The target is an HTH hxlR-type domain-containing protein.

Target sequence: MSLHDTSKSSNCNAMSDVLNRIGDKWSVMVVGMLGRNGTLRFNELKRLINGVSQRMLTLTLRNLERDGLVTRTIYPEVPPRVEYGLTELGKTLQVPISGLWDWSAEHHGSIIDARAIYDARESTVAAAEPRKVAYAGD

Starting minibinder: MPPFSYYLERFSPEERRAYEDVAEAFAIFLDKHQRGDPDEGEAWERFRAAFAFFLSLFLKSLQ

Structure prediction before any mutation:
Amino acid sequence: MSLHDTSKSSNCNAMSDVLNRIGDKWSVMVVGMLGRNGTLRFNELKRLINGVSQRMLTLTLRNLERDGLVTRTIYPEVPPRVEYGLTELGKTLQVPISGLWDWSAEHHGSIIDARAIYDARESTVAAAEPRKVAYAGD
Amino acid sequence: MPPFSYYLERFSPEERRAYEDVAEAFAIFLDKHQRGDPDEGEAWERFRAAFAFFLSLFLKSLQ
Repeated sequence: MSLHDTSKSSNCNAMSDVLNRIGDKWSVMVVGMLGRNGTLRFNELKRLINGVSQRMLTLTLRNLERDGLVTRTIYPEVPPRVEYGLTELGKTLQVPISGLWDWSAEHHGSIIDARAIYDARESTVAAAEPRKVAYAGD
Repeated sequence: MPPFSYYLERFSPEERRAYEDVAEAFAIFLDKHQRGDPDEGEAWERFRAAFAFFLSLFLKSLQ
């Protein structure tokens, strides 16, 4: 029984699988963008995710599809149109992810201030202060 | 699925504190990522750890 208790092990494995998927920043960003924007084509995702290469986005989408978080839908056009969307499991993960962008946008200034105070207190080992960076456009 | 506000209203104090830590870590990561800051990797790891902890609470509460 205990060597492969499927009910308890399945819950632990699903949690482990979810945690493994968030070990990749591109996966979190893809899930976030699909949640915010709905189904998207590859080039739309690439444009929305700052800094992702075509090769990395391809791998990320493949892994997300393999892990059951993203669906790929092929429309039989000429050339074929391919769109990506969240599965039900992906939507569950997207719920707390969706709040991260909203919270960050609402509290951006407060976070910057809190981080500066924290870094000044904790960063005697890494004493290099950031350059005086103007956050215009950030 | 219910919207995030539904879950936010139902967080225990522990869940709420954990989520606030996640959101703060994410904002730091996102800022560093957009700037190309060399500390982006460390910020990501801090976010990932915070998010994993929050998810352990959040998924348990759904049972």

All structures and outcomes here are computed predictions, and none has been tested experimentally.

## Mutant 1: positions 26 and 31

We begin with Phe26→Met/Asp31→Ser in the binder's second helix. Phe26 rests against target Leu100 and Trp101, and Asp31 forms a salt bridge with target Arg115. The mutant likely ranks below the running best, here the starting design. It cannot be placed reliably on the target, and losing either the ring or the charge could be responsible.

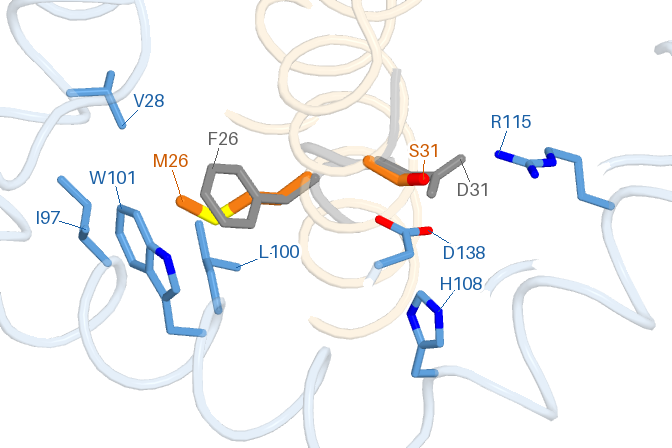
Phe26→Met/Asp31→Ser overlaid on the earlier pose near target Leu100, Trp101 and Arg115, with old side chains gray, new ones orange and target residues blue. Here and below, any dashes link polar atoms that lie close in one sampled model; a bond that most other predictions lack is treated as absent in the text.

## Mutant 2: positions 31 and 48

Asp31→Tyr/Arg48→His replaces the same salt-bridging aspartate and a third-helix arginine lying against target Gly23. The binder is predicted to grip about as tightly as the running best, so neither substitution is kept. Tyr31 meets target Ile112, while His48 only grazes target Leu19, Ile22 and Gly23. The salt bridge looks dispensable, perhaps offset by the new contact and by binder Arg35 no longer sitting near the like-charged target Arg115.

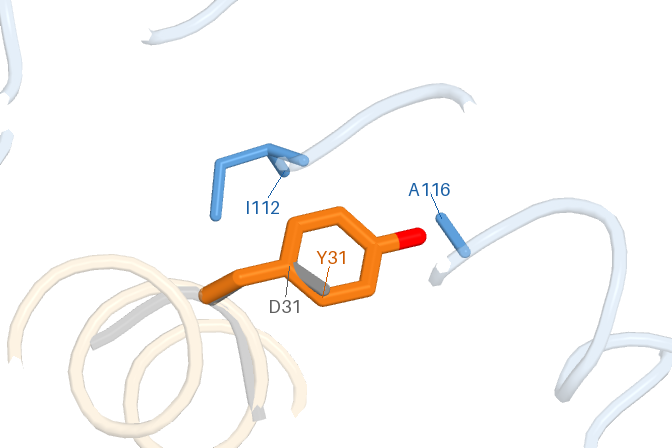
Asp31→Tyr near target Ile112 and Ala116, with the old binder overlaid on the new pose.

## Mutant 3: position 53

Phe53→Tyr adds a hydroxyl to a third-helix ring that has no lasting contact with the target. In the prediction, the mutant matches the running best, which stays. Tyr53 is equally uninvolved, and although binder Trp44 loses its hydrogen bond to the target Gly23 backbone, there is no apparent cost.

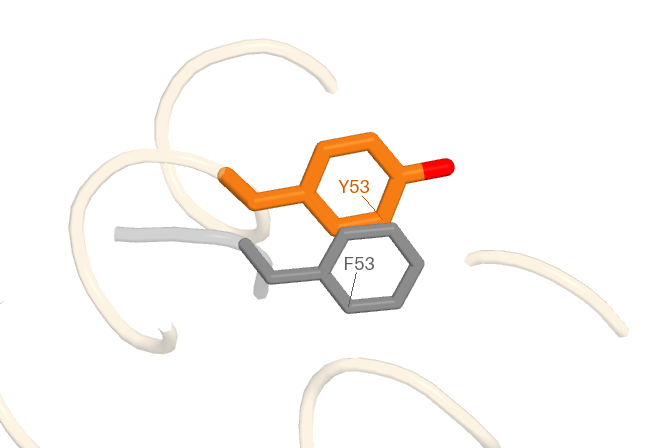
Phe53→Tyr, with no target residue near enough to draw.

## Mutant 4: positions 2 and 52

Pro2→Ala/Ala52→Val alters the binder's N-terminal loop, where Pro2 brushes target Val95, and its third helix, where Ala52 touches target Leu19. Binding is expected to stay level, and the pair is not retained. Neither new residue holds a contact, suggesting that the original ones contribute little.

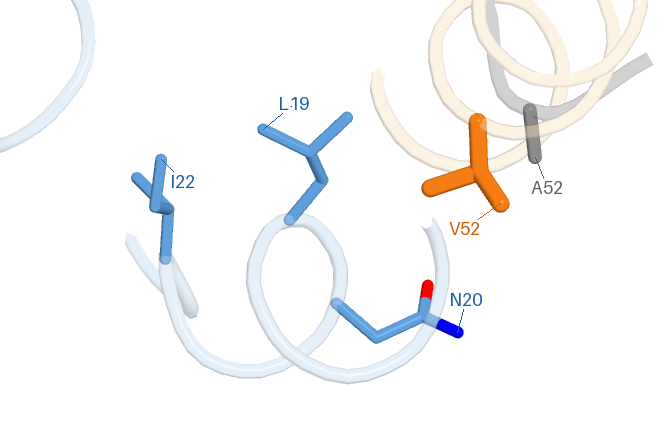
Ala52→Val near target Leu19, Asn20 and Ile22.

## Mutant 5: positions 7 and 47

Tyr7→Leu/Phe47→Lys exchanges two binder aromatics: Tyr7 in the first helix, against target Val95, and Phe47 in the third, against target Leu100. The mutant behaves as a weaker binder in the model and is dropped. Its placement becomes uncertain. A charged lysine beside a hydrophobic leucine is a plausible cause, though the Tyr7 substitution may contribute.

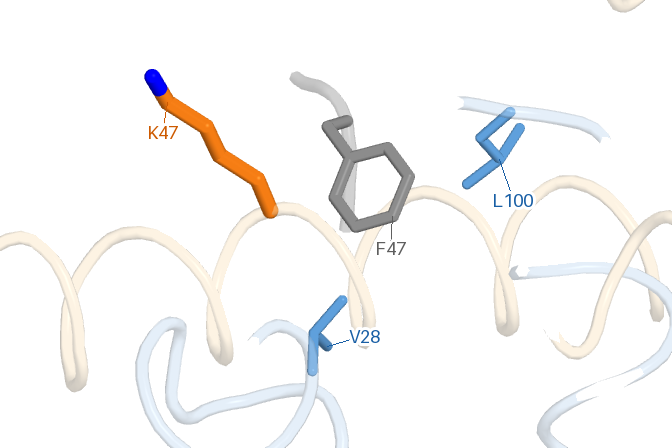
Phe47→Lys overlaid on the earlier pose near target Val28 and Leu100.

## Mutant 6: positions 22 and 59

In Val22→Gln/Leu59→Tyr, the outgoing valine meets target Leu100 from the second helix, and the leucine meets target Met15 from the third. The result is a tighter predicted binder and becomes the running best. Tyr59 keeps the Met15 contact and hydrogen-bonds to the target Thr92 backbone, while Gln22 only skims Leu100. Binder Tyr19 shifts from target Leu100 toward Trp103. The new hydrogen bond is an attractive explanation, but the two substitutions cannot be separated here.

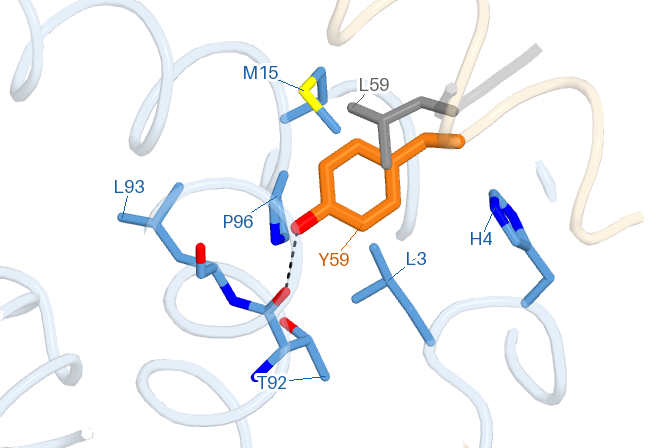
Leu59→Tyr near target Met15, Thr92, Leu93 and Pro96.

## Mutant 7: position 29

Phe29→Trp enlarges a second-helix ring lying against target Lys25 and Met29. This binder likely ranks below the running best, so phenylalanine stays. Trp29 keeps both partners, but binder His33 loses touch with target Met29. The larger indole may crowd its neighbor one helical turn away.

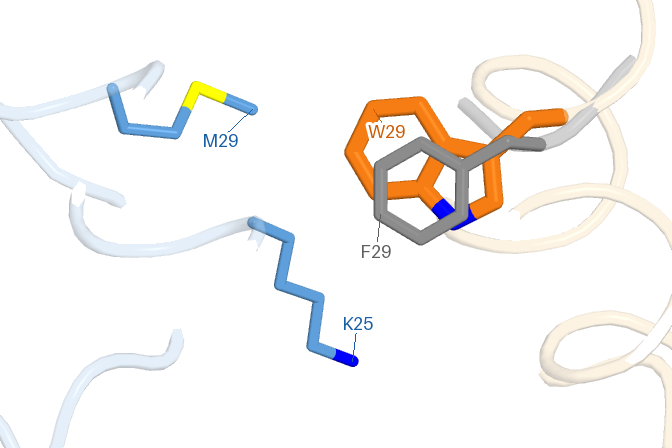
Phe29→Trp beside target Lys25 and Met29.

## Mutant 8: position 47

Phe47→Trp revisits the binder ring that meets target Leu100. The predicted grip is looser than that of the running best, and the mutant is set aside. No dependable binding arrangement emerges. Together with the lysine mutant, this suggests a site that suits a hydrophobic side chain of about phenylalanine's size.

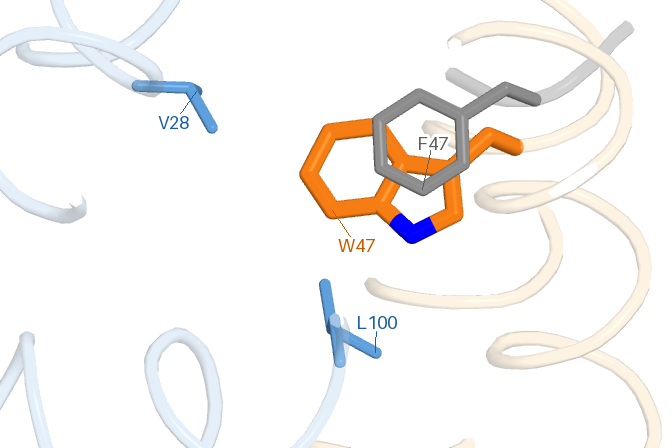
Phe47→Trp near target Val28 and Leu100.

## Mutant 9: position 63

Gln63→Met changes the binder's last residue, which has no persistent partner on the target. The mutant matches the running best in the model and is not adopted. Met63 finds no partner either, so its added hydrophobicity presumably goes unused.

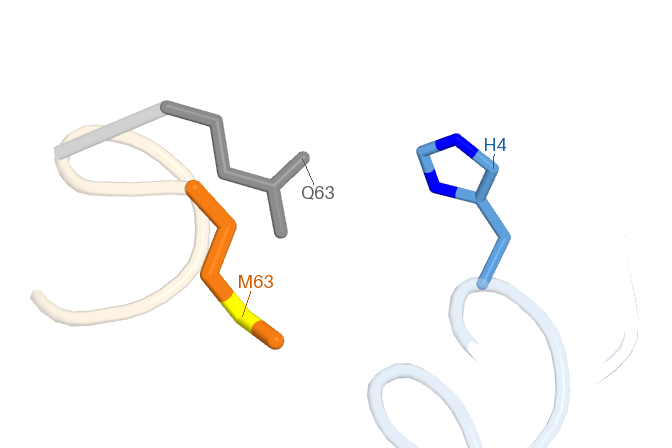
Gln63→Met near target His4.

## Mutant 10: position 34

Gln34→Met replaces a second-helix residue that lightly touches Asn50 in a target loop. Binding is expected to hold level, so glutamine remains. Met34 sits more fully against Asn50, but a nonpolar side chain probably gains little from that polar partner.

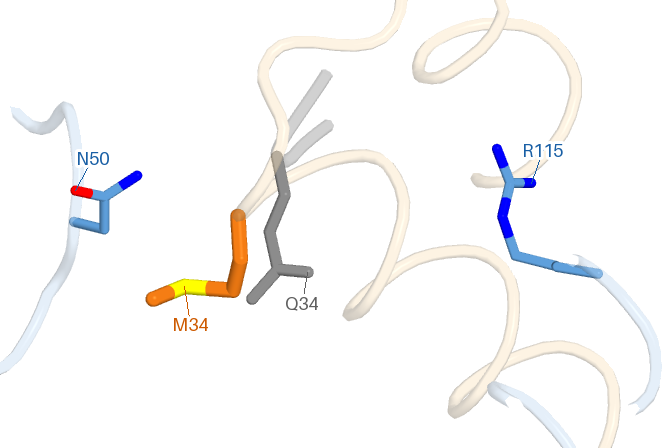
Gln34→Met near target Asn50 and Arg115.

## Mutant 11: position 19

Tyr19→Leu removes a second-helix tyrosine that hydrogen-bonds to the target Gly99 backbone and leans on target Trp103. The mutant is modelled as a severely compromised binder and is discarded. It has no well-defined position on the target. Leucine offers neither the hydroxyl nor the aromatic face, and either or both may be needed to anchor this helix.

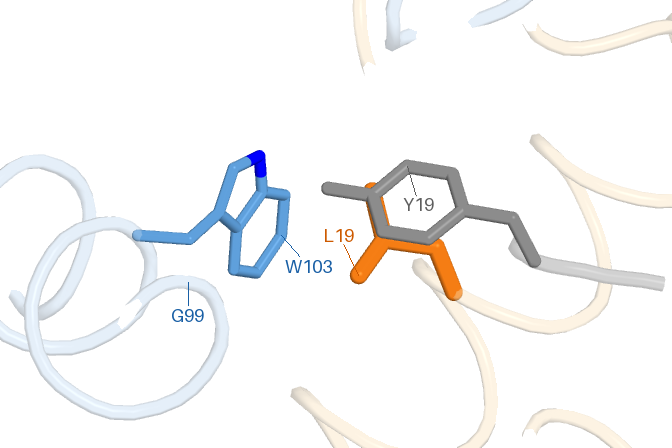
Tyr19→Leu near target Gly99 and Trp103.

## Mutant 12: position 60

Lys60→Thr shortens and neutralizes a third-helix residue with no sustained target contact. The binder is predicted to be as tight as the running best, which is unchanged. Thr60 also stays clear of the target, which probably explains the indifference.

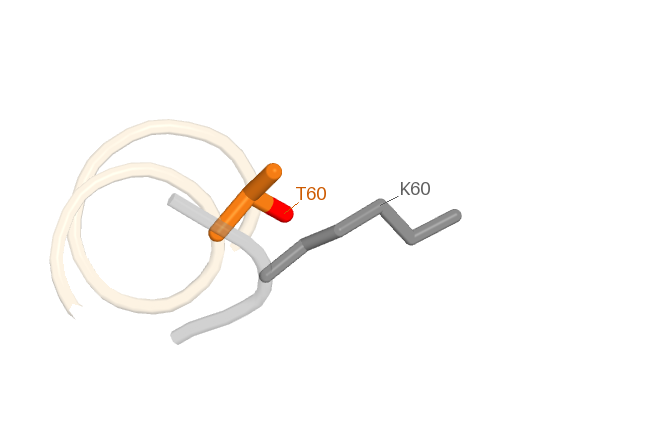
Lys60→Thr, with no target residue within drawing range.

## Mutant 13: position 22

Gln22→Ala trims the binder glutamine that skims target Leu100. This mutant likely ranks far above the running best and takes its place. Ala22 itself makes only a glancing contact, but binder Phe51 now reaches Leu100. The benefit therefore seems indirect: removing a longer, polar side chain may let the hydrophobic surfaces close together.

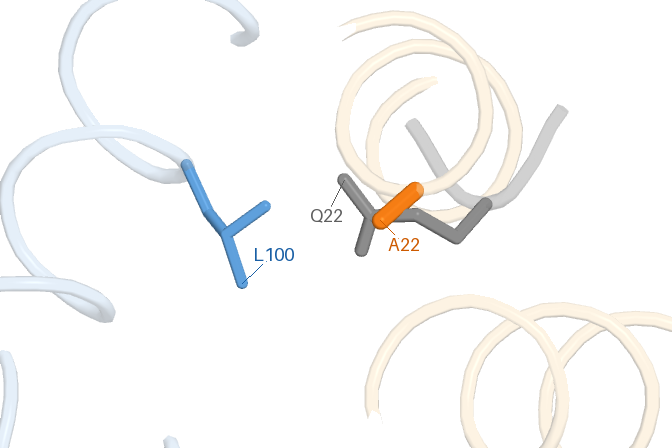
Gln22→Ala beside target Leu100.

## Mutant 14: positions 3 and 24

Pro3→Ser/Glu24→Gln changes an N-terminal proline that grazes target Val95 and a second-helix glutamate resting on target Trp103. The predicted grip is about that of the running best, and neither is carried forward. Both contacts survive, suggesting that Trp103 does not depend on the glutamate's charge.

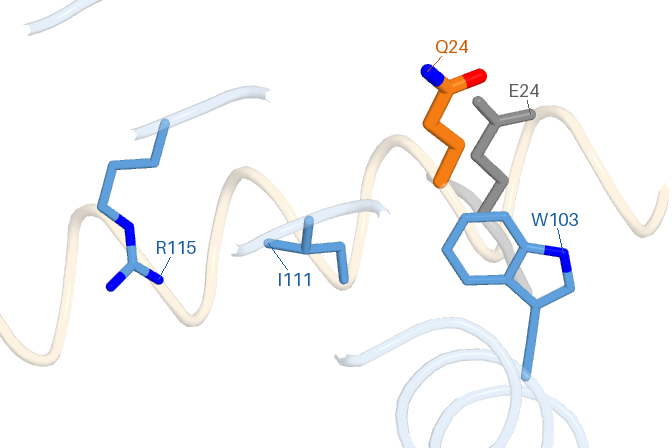
Glu24→Gln near target Trp103, Ile111 and Arg115.

## Mutant 15: position 56

Ser56→Ile replaces a small polar third-helix residue that, in the running best, makes no consistent target contact. The mutant is predicted to outperform the running best and succeeds it. Ile56 takes over the contact with target Met15 from binder Tyr59. Binder Trp44 also reaches target Ile22, and binder Arg48 lies against target Leu19 and hydrogen-bonds to its backbone. A larger hydrophobic group at Met15 appears to seat the whole helix better.

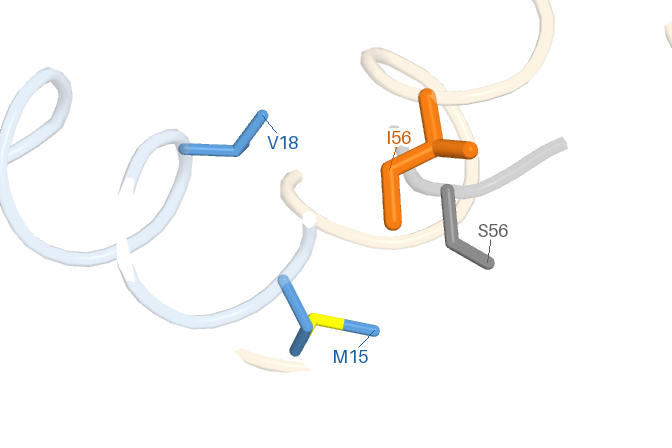
Ser56→Ile near target Met15 and Val18.

## Mutant 16: positions 56 and 59

Ile56→Ser/Tyr59→Leu restores two starting residues, replacing the isoleucine against target Met15 and the tyrosine hydrogen-bonded to the target Thr92 backbone. Binding is expected to decrease, so the running best stands. Leu59 returns to Met15, Ser56 makes no firm contact, and binder Arg48 loses its hydrogen bonds to the backbone of target Leu19 and Gly23. This fits the benefit of Ile56 but does not isolate the contribution of Tyr59.

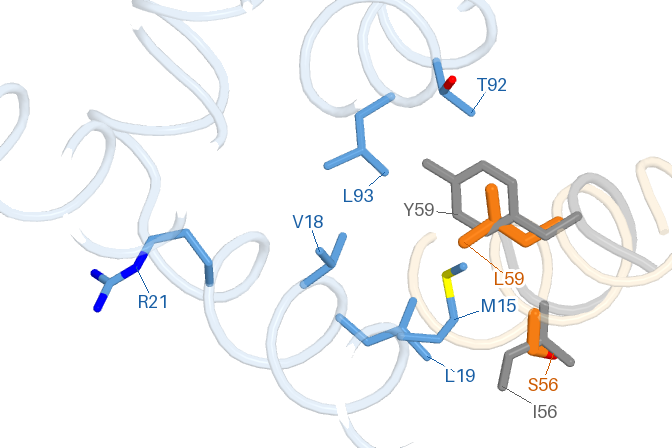
Ile56→Ser/Tyr59→Leu near target Met15, Val18, Thr92 and Leu93.

## Mutant 17: positions 23 and 35

Ala23→Ile/Arg35→Glu alters two second-helix residues: Ala23 touches target Trp103, and Arg35 has no regular partner on the target. The mutant behaves as a much poorer binder in the model and is rejected. Ile23 still meets Trp103, but binder Tyr19 and Glu24 no longer do, and Tyr19 moves its backbone hydrogen bond from target Gly99 to Pro96. Glu35 merely brushes target Arg131. Crowding by isoleucine seems the likelier cause, although the charge reversal cannot be excluded.

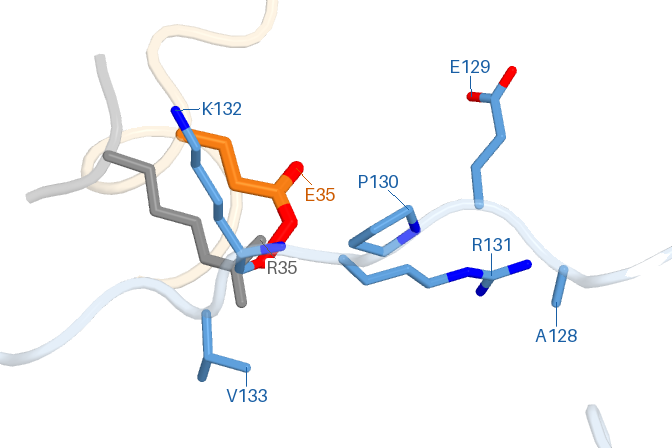
Arg35→Glu near target Pro130, Arg131 and Lys132.

## Mutant 18: position 2

Pro2→Lys puts a charge in the binder's N-terminal loop, where proline brushes target Val95. The binder is predicted to be as tight as the running best, so proline stays. Lys2 makes the same faint contact and, like alanine earlier, suggests a tolerant position.

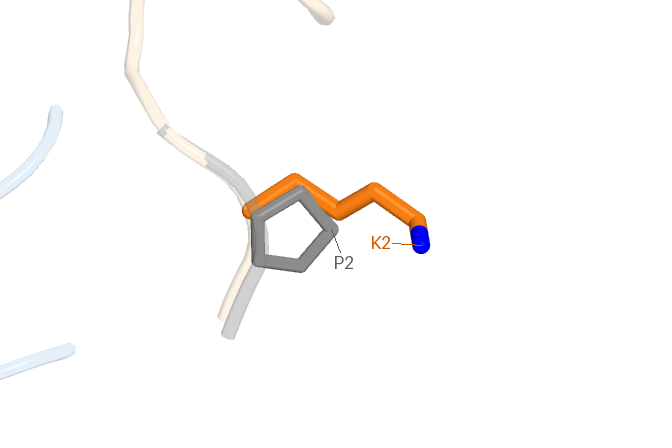
Pro2→Lys, with no target residue close enough to show.

## What this target wants

The best design overall is mutant 15, carrying Val22→Ala/Ser56→Ile/Leu59→Tyr. It is predicted to bind far better than the starting design, with a confidently modelled interface.

Final sequence: MPPFSYYLERFSPEERRAYEDAAEAFAIFLDKHQRGDPDEGEAWERFRAAFAFFLILFYKSLQ

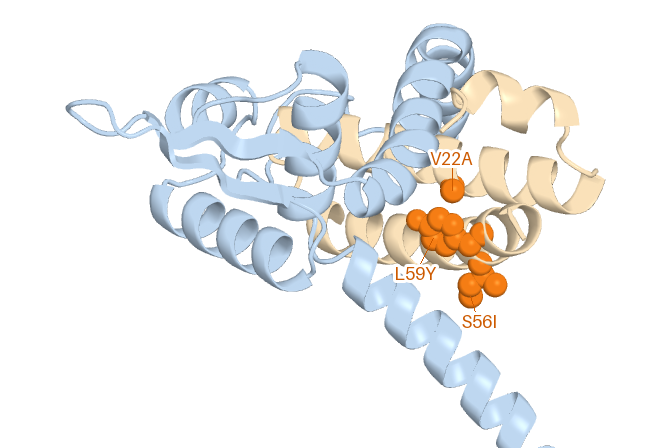
The final complex, with the target pale blue, the binder pale orange and side chains that differ from the start as orange spheres.

The predictions favor a largely hydrophobic interface, supported by hydrogen bonds to the target's backbone. Around target Leu100, they favor phenylalanines at binder positions 26, 47 and 51, with a small residue at 22 leaving them room. Only Phe47 of these rings was changed alone. Beside target Gly99 and Trp103, they favor Tyr19, which supplies both a ring and a hydroxyl, and probably a small residue at binder position 23.

On the binder's third helix, they favor a hydrophobic Ile56 against target Met15, accompanied by Tyr59 and Arg48 hydrogen-bonding to the backbone at target Thr92 and Leu19, respectively. Binder Trp44 and the salt bridge from binder Glu40 to target Lys25 persist but were never varied.

The predictions disfavor tryptophan at binder positions 29 and 47, leucine at 19, glutamine rather than alanine at 22, and probably charge at 47 or bulk at 23. The substitutions tried at the binder's termini and at positions 34, 53 and 60 make little predicted difference.